Researcher: This site on UPF0102 protein Smed_3545, from Sinorhizobium medicae, mixes oily side chains with charged groups and exposed loop backbone. A nanobody has to cover the former without leaving the latter short of hydrogen-bond partners. Numbering is sequential along each chain, with no antibody scheme.

The target: MKAERSDDLKLKALKRGHLAEYRAALCLILKGYRIVAMRYRTRLGEIDIIARRGDLIACVEVKARRSFDDAIFAVSSTAQRRIRAASEVWLSRQGDFHRLSLRYDIVAVMPWRWPRHLTDAF

The starting nanobody: ELQLVESGGGLVQAGGSLTVSCAASGRTSGIEAMGWSRQAPGKERELVAVIFANGNIAYADTVKGRFTISRDNAKNTLYLQMNSLKPEDTAMYYCAAKGGTSGDKVYWGQGTQVTVSG

In silico complex, binder last:
Amino acid sequence: MKAERSDDLKLKALKRGHLAEYRAALCLILKGYRIVAMRYRTRLGEIDIIARRGDLIACVEVKARRSFDDAIFAVSSTAQRRIRAASEVWLSRQGDFHRLSLRYDIVAVMPWRWPRHLTDAF
Amino acid sequence: ELQLVESGGGLVQAGGSLTVSCAASGRTSGIEAMGWSRQAPGKERELVAVIFANGNIAYADTVKGRFTISRDNAKNTLYLQMNSLKPEDTAMYYCAAKGGTSGDKVYWGQGTQVTVSG
Repeated sequence: MKAERSDDLKLKALKRGHLAEYRAALCLILKGYRIVAMRYRTRLGEIDIIARRGDLIACVEVKARRSFDDAIFAVSSTAQRRIRAASEVWLSRQGDFHRLSLRYDIVAVMPWRWPRHLTDAF
Repeated sequence: ELQLVESGGGLVQAGGSLTVSCAASGRTSGIEAMGWSRQAPGKERELVAVIFANGNIAYADTVKGRFTISRDNAKNTLYLQMNSLKPEDTAMYYCAAKGGTSGDKVYWGQGTQVTVSG
């Protein structure tokens, strides 16, 4: 069984060139979100994807891992804090910020499988 | 090295309750997240619940409102209180943790069996 080596190569390809982020964005689009920003950077942190559906803003951390569990457990407390900080900067720049609700999600991207989306993850 | 040992599994009637525990030992400093996953025969392992070092908690939709994750930092022990159990909750329950010195590595326990009859 050589699936493990093939998964290694596919995982490396997903991490290189930001393919994981594009696959995550497609997953969100198919679920009805509009992509507002990719790799949104501030001095306080970075958000991989900002997506909107109605008044809901999903601030998404993308993790490319072999399994869903590995991806979820890989999100550090430091990353969560930086994502929250960057989201406050983004929100402060929106003209309709009073109507918006922020949610913090994880999208796991795995070799040979559809991305999985964990809503309200942190 | 970080080691995880689950306990508290067993046979329980549908509608009943059970608490499983996970004792962490070894390099327990800097744990960034701990959680539970489960695997039923013939199915893939699925996330049940996670608690992060900052106290944030997430649950799988299939267990929200029925299961409660908690951690006792003084005892380095993670708990999963399972209420309103259903036969589909029957699985091997695994404890997992991500340590601060392990980079992206997740450590897994050996599992404890939960069987829900009825």

Modeller: All structures and binding effects here come from computation, with no laboratory measurement behind them. Each round is compared with the reference, the best design so far, and its replacements carry forward only if it becomes the new reference.

Researcher: What do N54Y in the binder's CDR2 and D104W in its CDR3 do?

Modeller: Predicted affinity is lower, so the start remains the reference. Two small polar side chains become large aromatics, but neither design settles into a reliable placement on the target, so contacts cannot explain the difference.

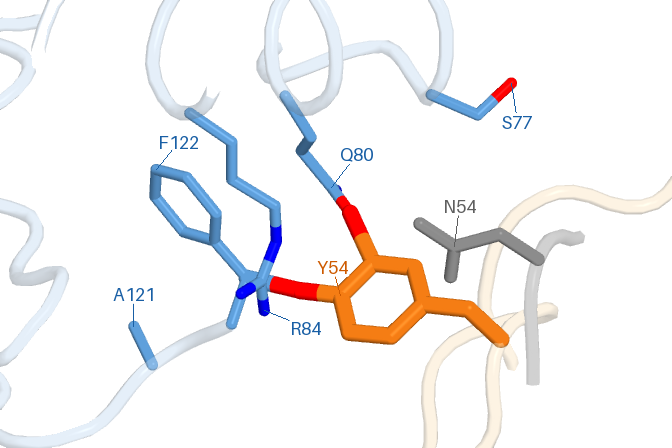
N54Y is shown with target S77, Q80 and F122, with the old side chain gray, the new one orange and target residues blue. In every panel, a dashed line is a polar contact in that particular model; a bond that most other predictions lack is treated as absent in the text.

Researcher: What about F52W and I57T, both in CDR2?

Modeller: Predicted affinity rises sharply, and this becomes the reference. The binder now has a well-defined position. Its W52 lies against target I72, Q80, I106 and A121 and hydrogen-bonds to the backbone of target V75, while its T57 only grazes target D120 and A121. Tryptophan offers a broader ring than phenylalanine and an NH donor, which plausibly suits a hydrophobic patch edged by loop backbone. This round alone cannot separate the two replacements.

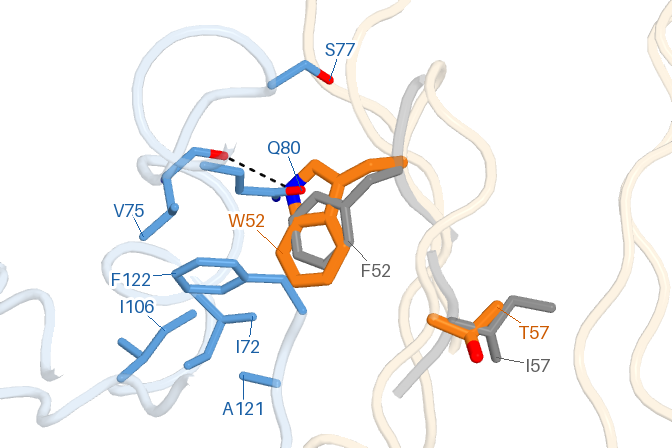
F52W and I57T are shown with target I72, V75, Q80, I106 and A121.

Researcher: And A33M in CDR1 with N54Q in CDR2?

Modeller: The pair is predicted to weaken binding. Binder residue 33 touches target F73 either way. Binder N54 rests on target S77 and hydrogen-bonds to target Q80, whereas the longer glutamine keeps S77 but bonds to target R81 instead. Binder V50 and W52 also lose target I72, although binder E32 and L47 gain contacts. That rearrangement may be the cost, but neither replacement can be singled out.

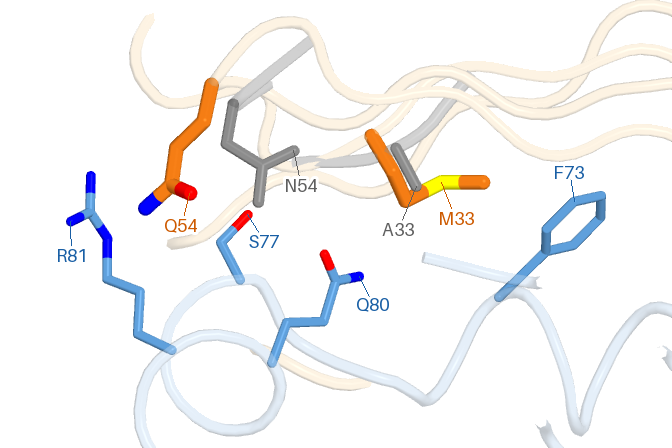
N54Q and A33M are shown with target F73, S77, Q80 and R81.

Researcher: How does A33I fare by itself?

Modeller: It is predicted to be helpful and joins the reference. Both alanine and isoleucine meet F73, on a target helix. The partner is unchanged, so the likely gain is that a larger, branched hydrocarbon covers the ring more fully.

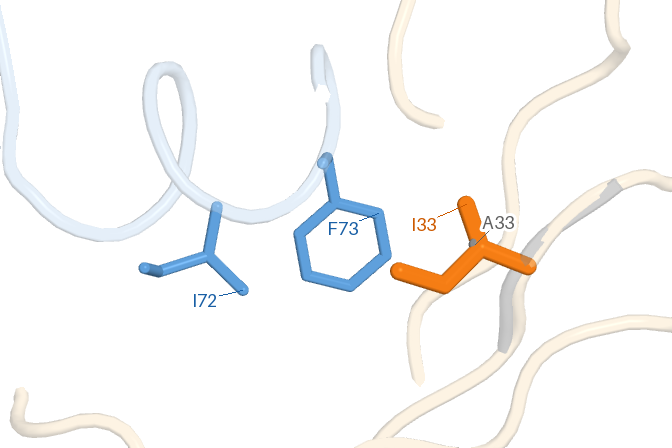
A33I is shown with target I72 and F73.

Researcher: What happens with W52F and Y59V in CDR2?

Modeller: Predicted affinity falls steeply. In the reference, binder W52 contacts target I72, V75, Q80 and I106 and bonds to the V75 backbone, while binder Y59 just brushes target L118. The variant has no dependable binding geometry. Losing the tryptophan is the likelier cause, though two things change here.

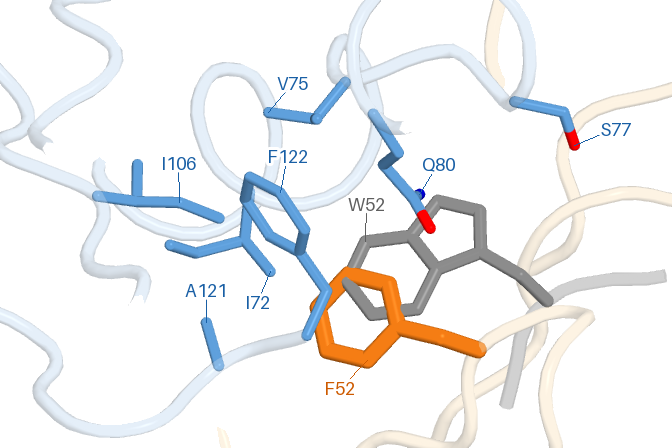
W52F is shown with target I72, V75, Q80 and I106.

Researcher: And W52F alone?

Modeller: Predicted affinity is again far lower. Even with binder Y59 intact, the complex is no longer well defined, so this replacement is enough to do the damage. Phenylalanine is still aromatic, but it is smaller and cannot donate a hydrogen bond to the backbone of target V75. Either shortfall could matter.

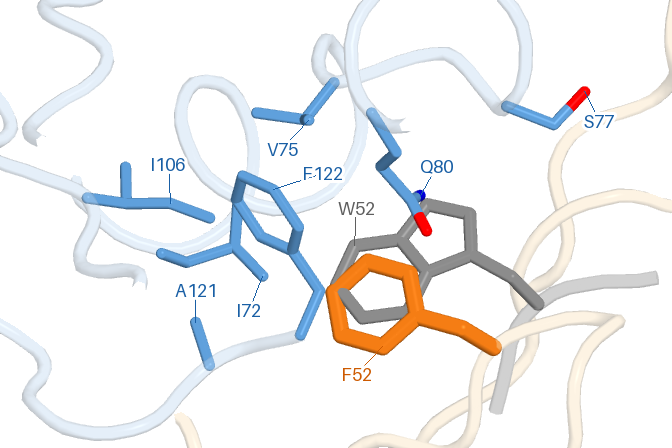
W52F is shown among target I72, V75, Q80, I106 and F122.

Researcher: What of I33A with M34T, in CDR1?

Modeller: Together they are predicted to be harmful. Alanine still reaches target F73, and binder residue 34 hardly meets it as methionine or threonine. Binder W108 loses target D69, while binder E32 and L47 pick up contacts. The result fits the earlier preference for isoleucine over alanine, though M34T may contribute.

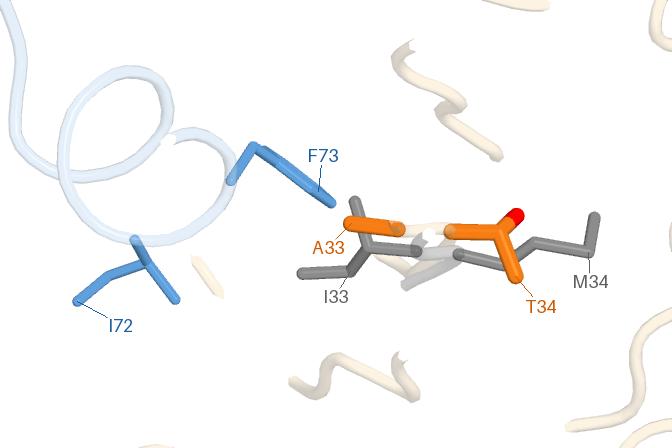
I33A and M34T are shown with target I72 and F73.

Researcher: What does V50F do in CDR2?

Modeller: It is predicted to weaken binding greatly. Phenylalanine touches target I72 and F73 just as valine does, but its neighbours shift. Despite some gains elsewhere, binder W52 loses target I106, binder N54 loses target S77, and binder W108 loses target D69. The ring is probably too bulky for the space against this helix, upsetting the fit around it.

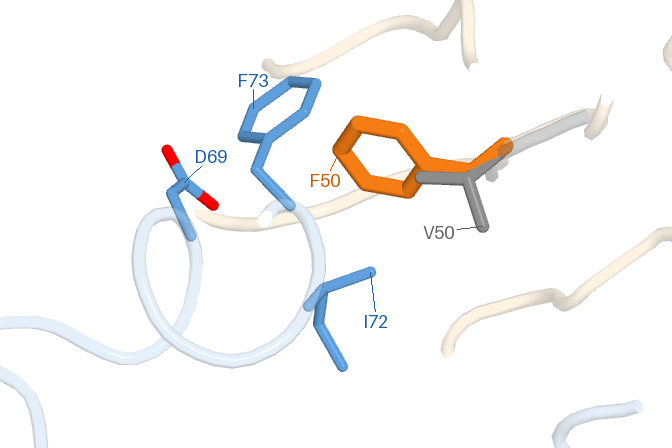
V50F is shown with target D69, I72 and F73.

Researcher: How about K98R in CDR3?

Modeller: It is predicted to be harmless, with no clear gain, so the reference keeps lysine. Both long, positive side chains lie against target F73, and arginine adds a hydrogen bond to that residue's backbone. Meanwhile binder E32 gains packing with target S77, and binder W52 loses target I72. An extra hydrogen bond need not help, since its partners must give up bonds to water.

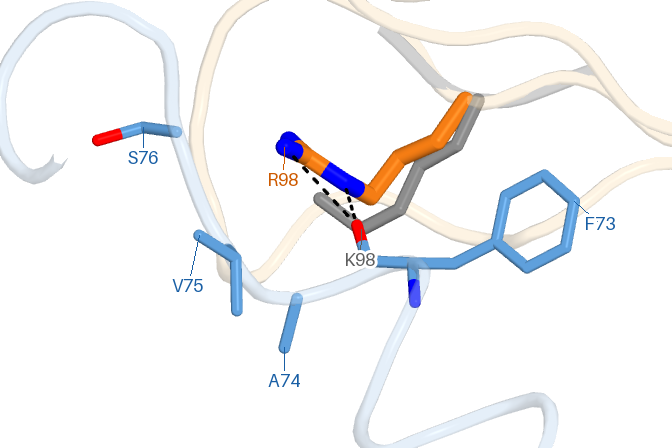
K98R is shown with target F73, A74, V75 and S76.

Researcher: And E32L in CDR1 with W52L in CDR2?

Modeller: Predicted affinity is much lower. Binder E32 ordinarily hydrogen-bonds to the side chain and backbone of target S77, and binder W52 to the backbone of target V75. Leucine side chains can make none of these bonds, and the variant cannot be placed with confidence. How the loss divides between the two is unresolved.

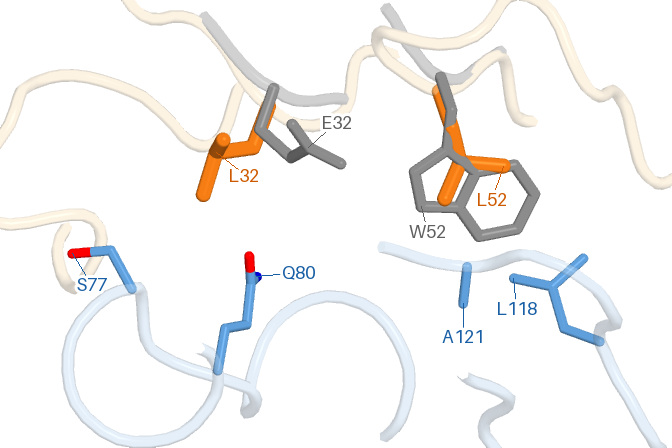
W52L and E32L are shown with target S77, Q80, L118 and A121, with the old binder laid onto the new pose.

Researcher: What follows from G35N in CDR1?

Modeller: Predicted affinity falls a long way. Glycine scarcely reaches target F73, whereas asparagine presses against it, and binder V50 loses its own contact with that ring. A polar amide seems to intrude where having no side chain lets the hydrophobic surfaces meet.

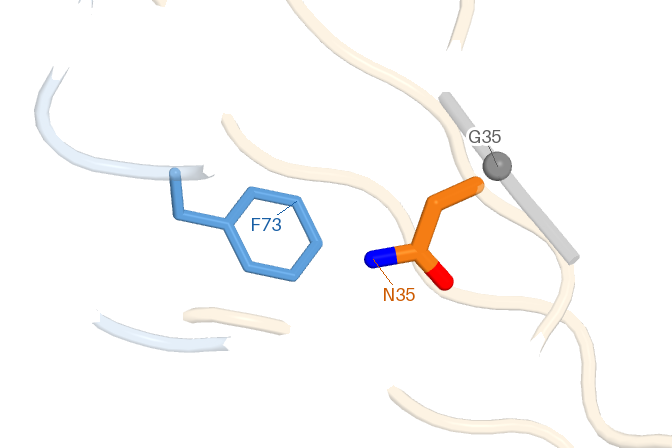
G35N is shown with target F73.

Researcher: What about I33M in CDR1 and Y59E in CDR2?

Modeller: The combination is predicted to be very harmful. Locally little changes: methionine still meets target F73, and glutamate, like tyrosine, only skims target L118. Farther away, binder R45 loses a salt bridge with target D69, binder W52 loses target I106, and binder K98 loses target F73, while binder L47 and W108 gain contacts. This suggests a less favorable seating overall, but the contacts do not reveal whether the flexible methionine or the new charge causes it.

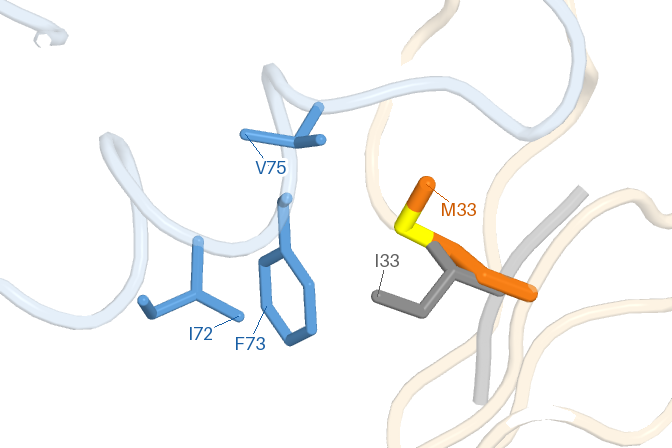
I33M is shown with target I72, F73 and V75.

Researcher: How do G100I and V106I fare in CDR3?

Modeller: They are predicted to strengthen binding, and both enter the reference. Binder residue 100 has no consistent target contact before or after. At binder position 106, valine touches target F73, and isoleucine, one carbon larger, also reaches target D70. Wider coverage of the helix is a reasonable explanation, although an indirect effect of G100I, such as stiffening the loop, cannot be excluded.

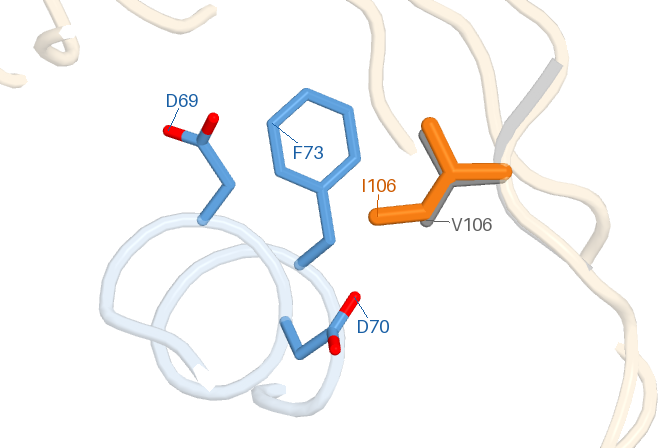
The binder's V106I is shown with target D69, D70 and F73.

Researcher: What does W52L alone do to this reference?

Modeller: Predicted affinity is far lower. Tryptophan spans target I72, Q80 and I106 and bonds to the backbone of target V75, while the leucine variant has no trustworthy docking position. As with phenylalanine, hydrophobic character appears insufficient without the indole's size, shape or NH.

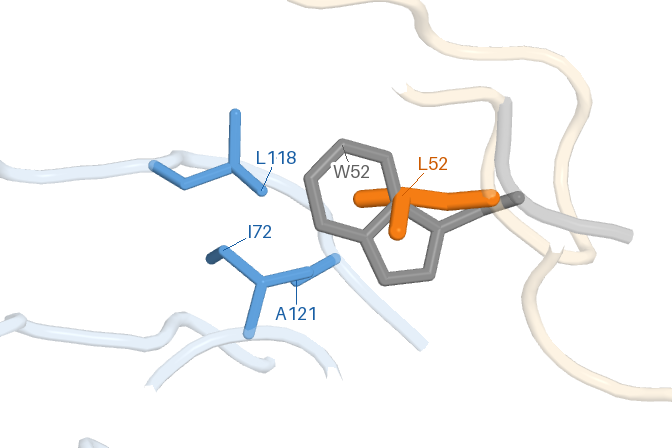
W52L is shown with target I72, L118 and A121, with the old binder superimposed on the new pose.

Researcher: And K98R, now that CDR3 has changed?

Modeller: Predicted affinity is essentially unchanged, and lysine stays. Arginine again keeps the packing against target F73 and bonds to its backbone. Binder D104 gains a salt bridge with target R65 and binder W52 gains packing with target V75, but binder K64 loses its bond to the backbone of target T119. These exchanges bring no evident net benefit.

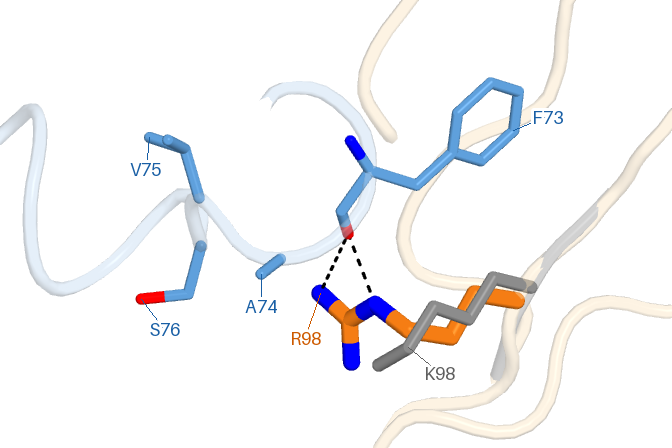
K98R is shown beside target F73, A74, V75 and S76.

Researcher: What happens with M34L in CDR1 and V50A in CDR2?

Modeller: Predicted affinity falls. Binder residue 34 stays at the fringe of target F73. Binder V50 sits against target I72 and F73, but alanine retains only a faint touch on I72. Binder W52 also loses target I106, though binder N54 gains a bond to target S77. Taken with V50F, this suggests valine is about the size that fits, with the caveat that M34L may share the cost.

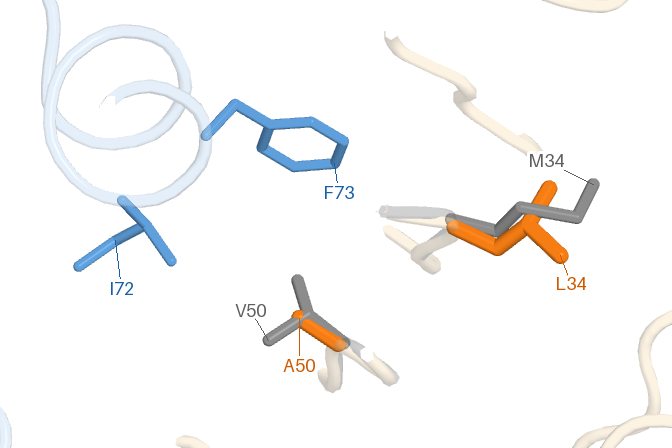
V50A and M34L are shown with target I72 and F73.

Researcher: How about E32N in CDR1 with N56I in CDR2?

Modeller: This pair is predicted to weaken binding. Binder E32 lies along target S76 and S77 and bonds to both the backbone and side chain of S77. The shorter, neutral asparagine keeps only the side-chain bond. At binder position 56, isoleucine preserves contact with target F122 but gives up the bond to target Q80. Binder K64 also loses a bond to target T119. A thinner polar network probably explains the result, though neither replacement is isolated.

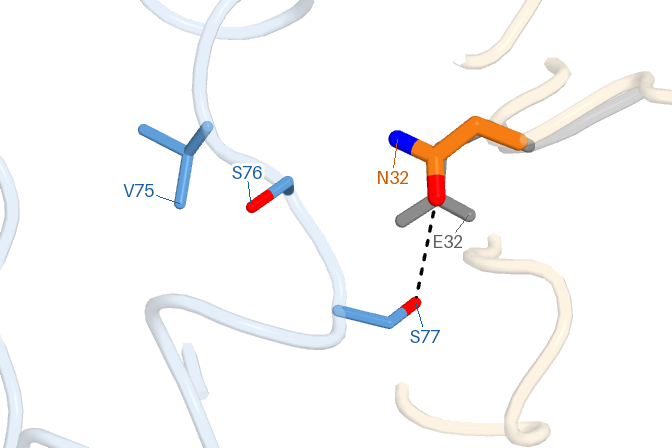
E32N is shown with target V75, S76 and S77.

Researcher: Which design ranks highest overall?

Modeller: The one carrying A33I, F52W, I57T, G100I and V106I. Its predicted affinity is far higher than the start's, and its interface is modelled with confidence.

Its sequence: ELQLVESGGGLVQAGGSLTVSCAASGRTSGIEIMGWSRQAPGKERELVAVIWANGNTAYADTVKGRFTISRDNAKNTLYLQMNSLKPEDTAMYYCAAKGITSGDKIYWGQGTQVTVSG

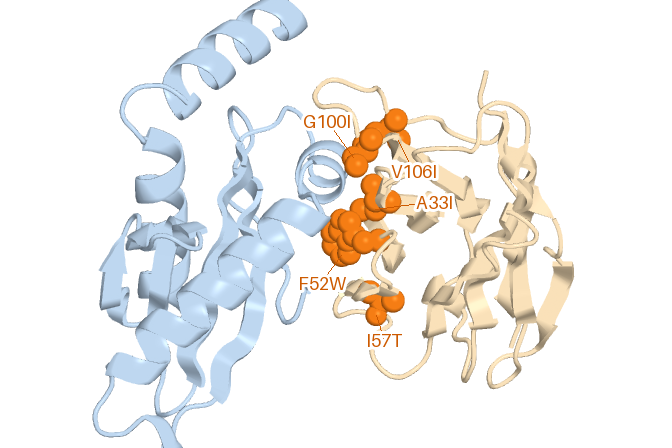
The whole final complex is shown with the target pale blue, the binder pale orange and the side chains that differ from the start as orange spheres.

Researcher: What does this target want from a binder, then?

Modeller: The predictions most clearly favor tryptophan at binder position 52, where it covers target I72, Q80 and I106 while bonding to the backbone of target V75. They also favor a closely fitted surround for target F73: isoleucine at binder position 33, valine at 50, glycine at 35 and either lysine or arginine at 98. Isoleucine at binder position 106 belongs to that surround too, though its support comes only together with G100I.

Around this core, the favored design keeps polar partners: binder E32 for target S77, and binder N54 and N56 for target Q80. Its framework adds contacts that no replacement probes directly, with S37 and W108 at target D69, L47 against target F68 and I72, E44 paired with target R113, and K64 bonded to target T119.

The predictions argue against phenylalanine or leucine at binder position 52, a bulky ring at 50 and asparagine at 35. Less directly, they also disfavor shrinking binder residue 50 or stripping hydrogen bonds from the rim. Added bulk appears useful only where there is room for it, so a new contact has to be weighed against what its neighbours lose.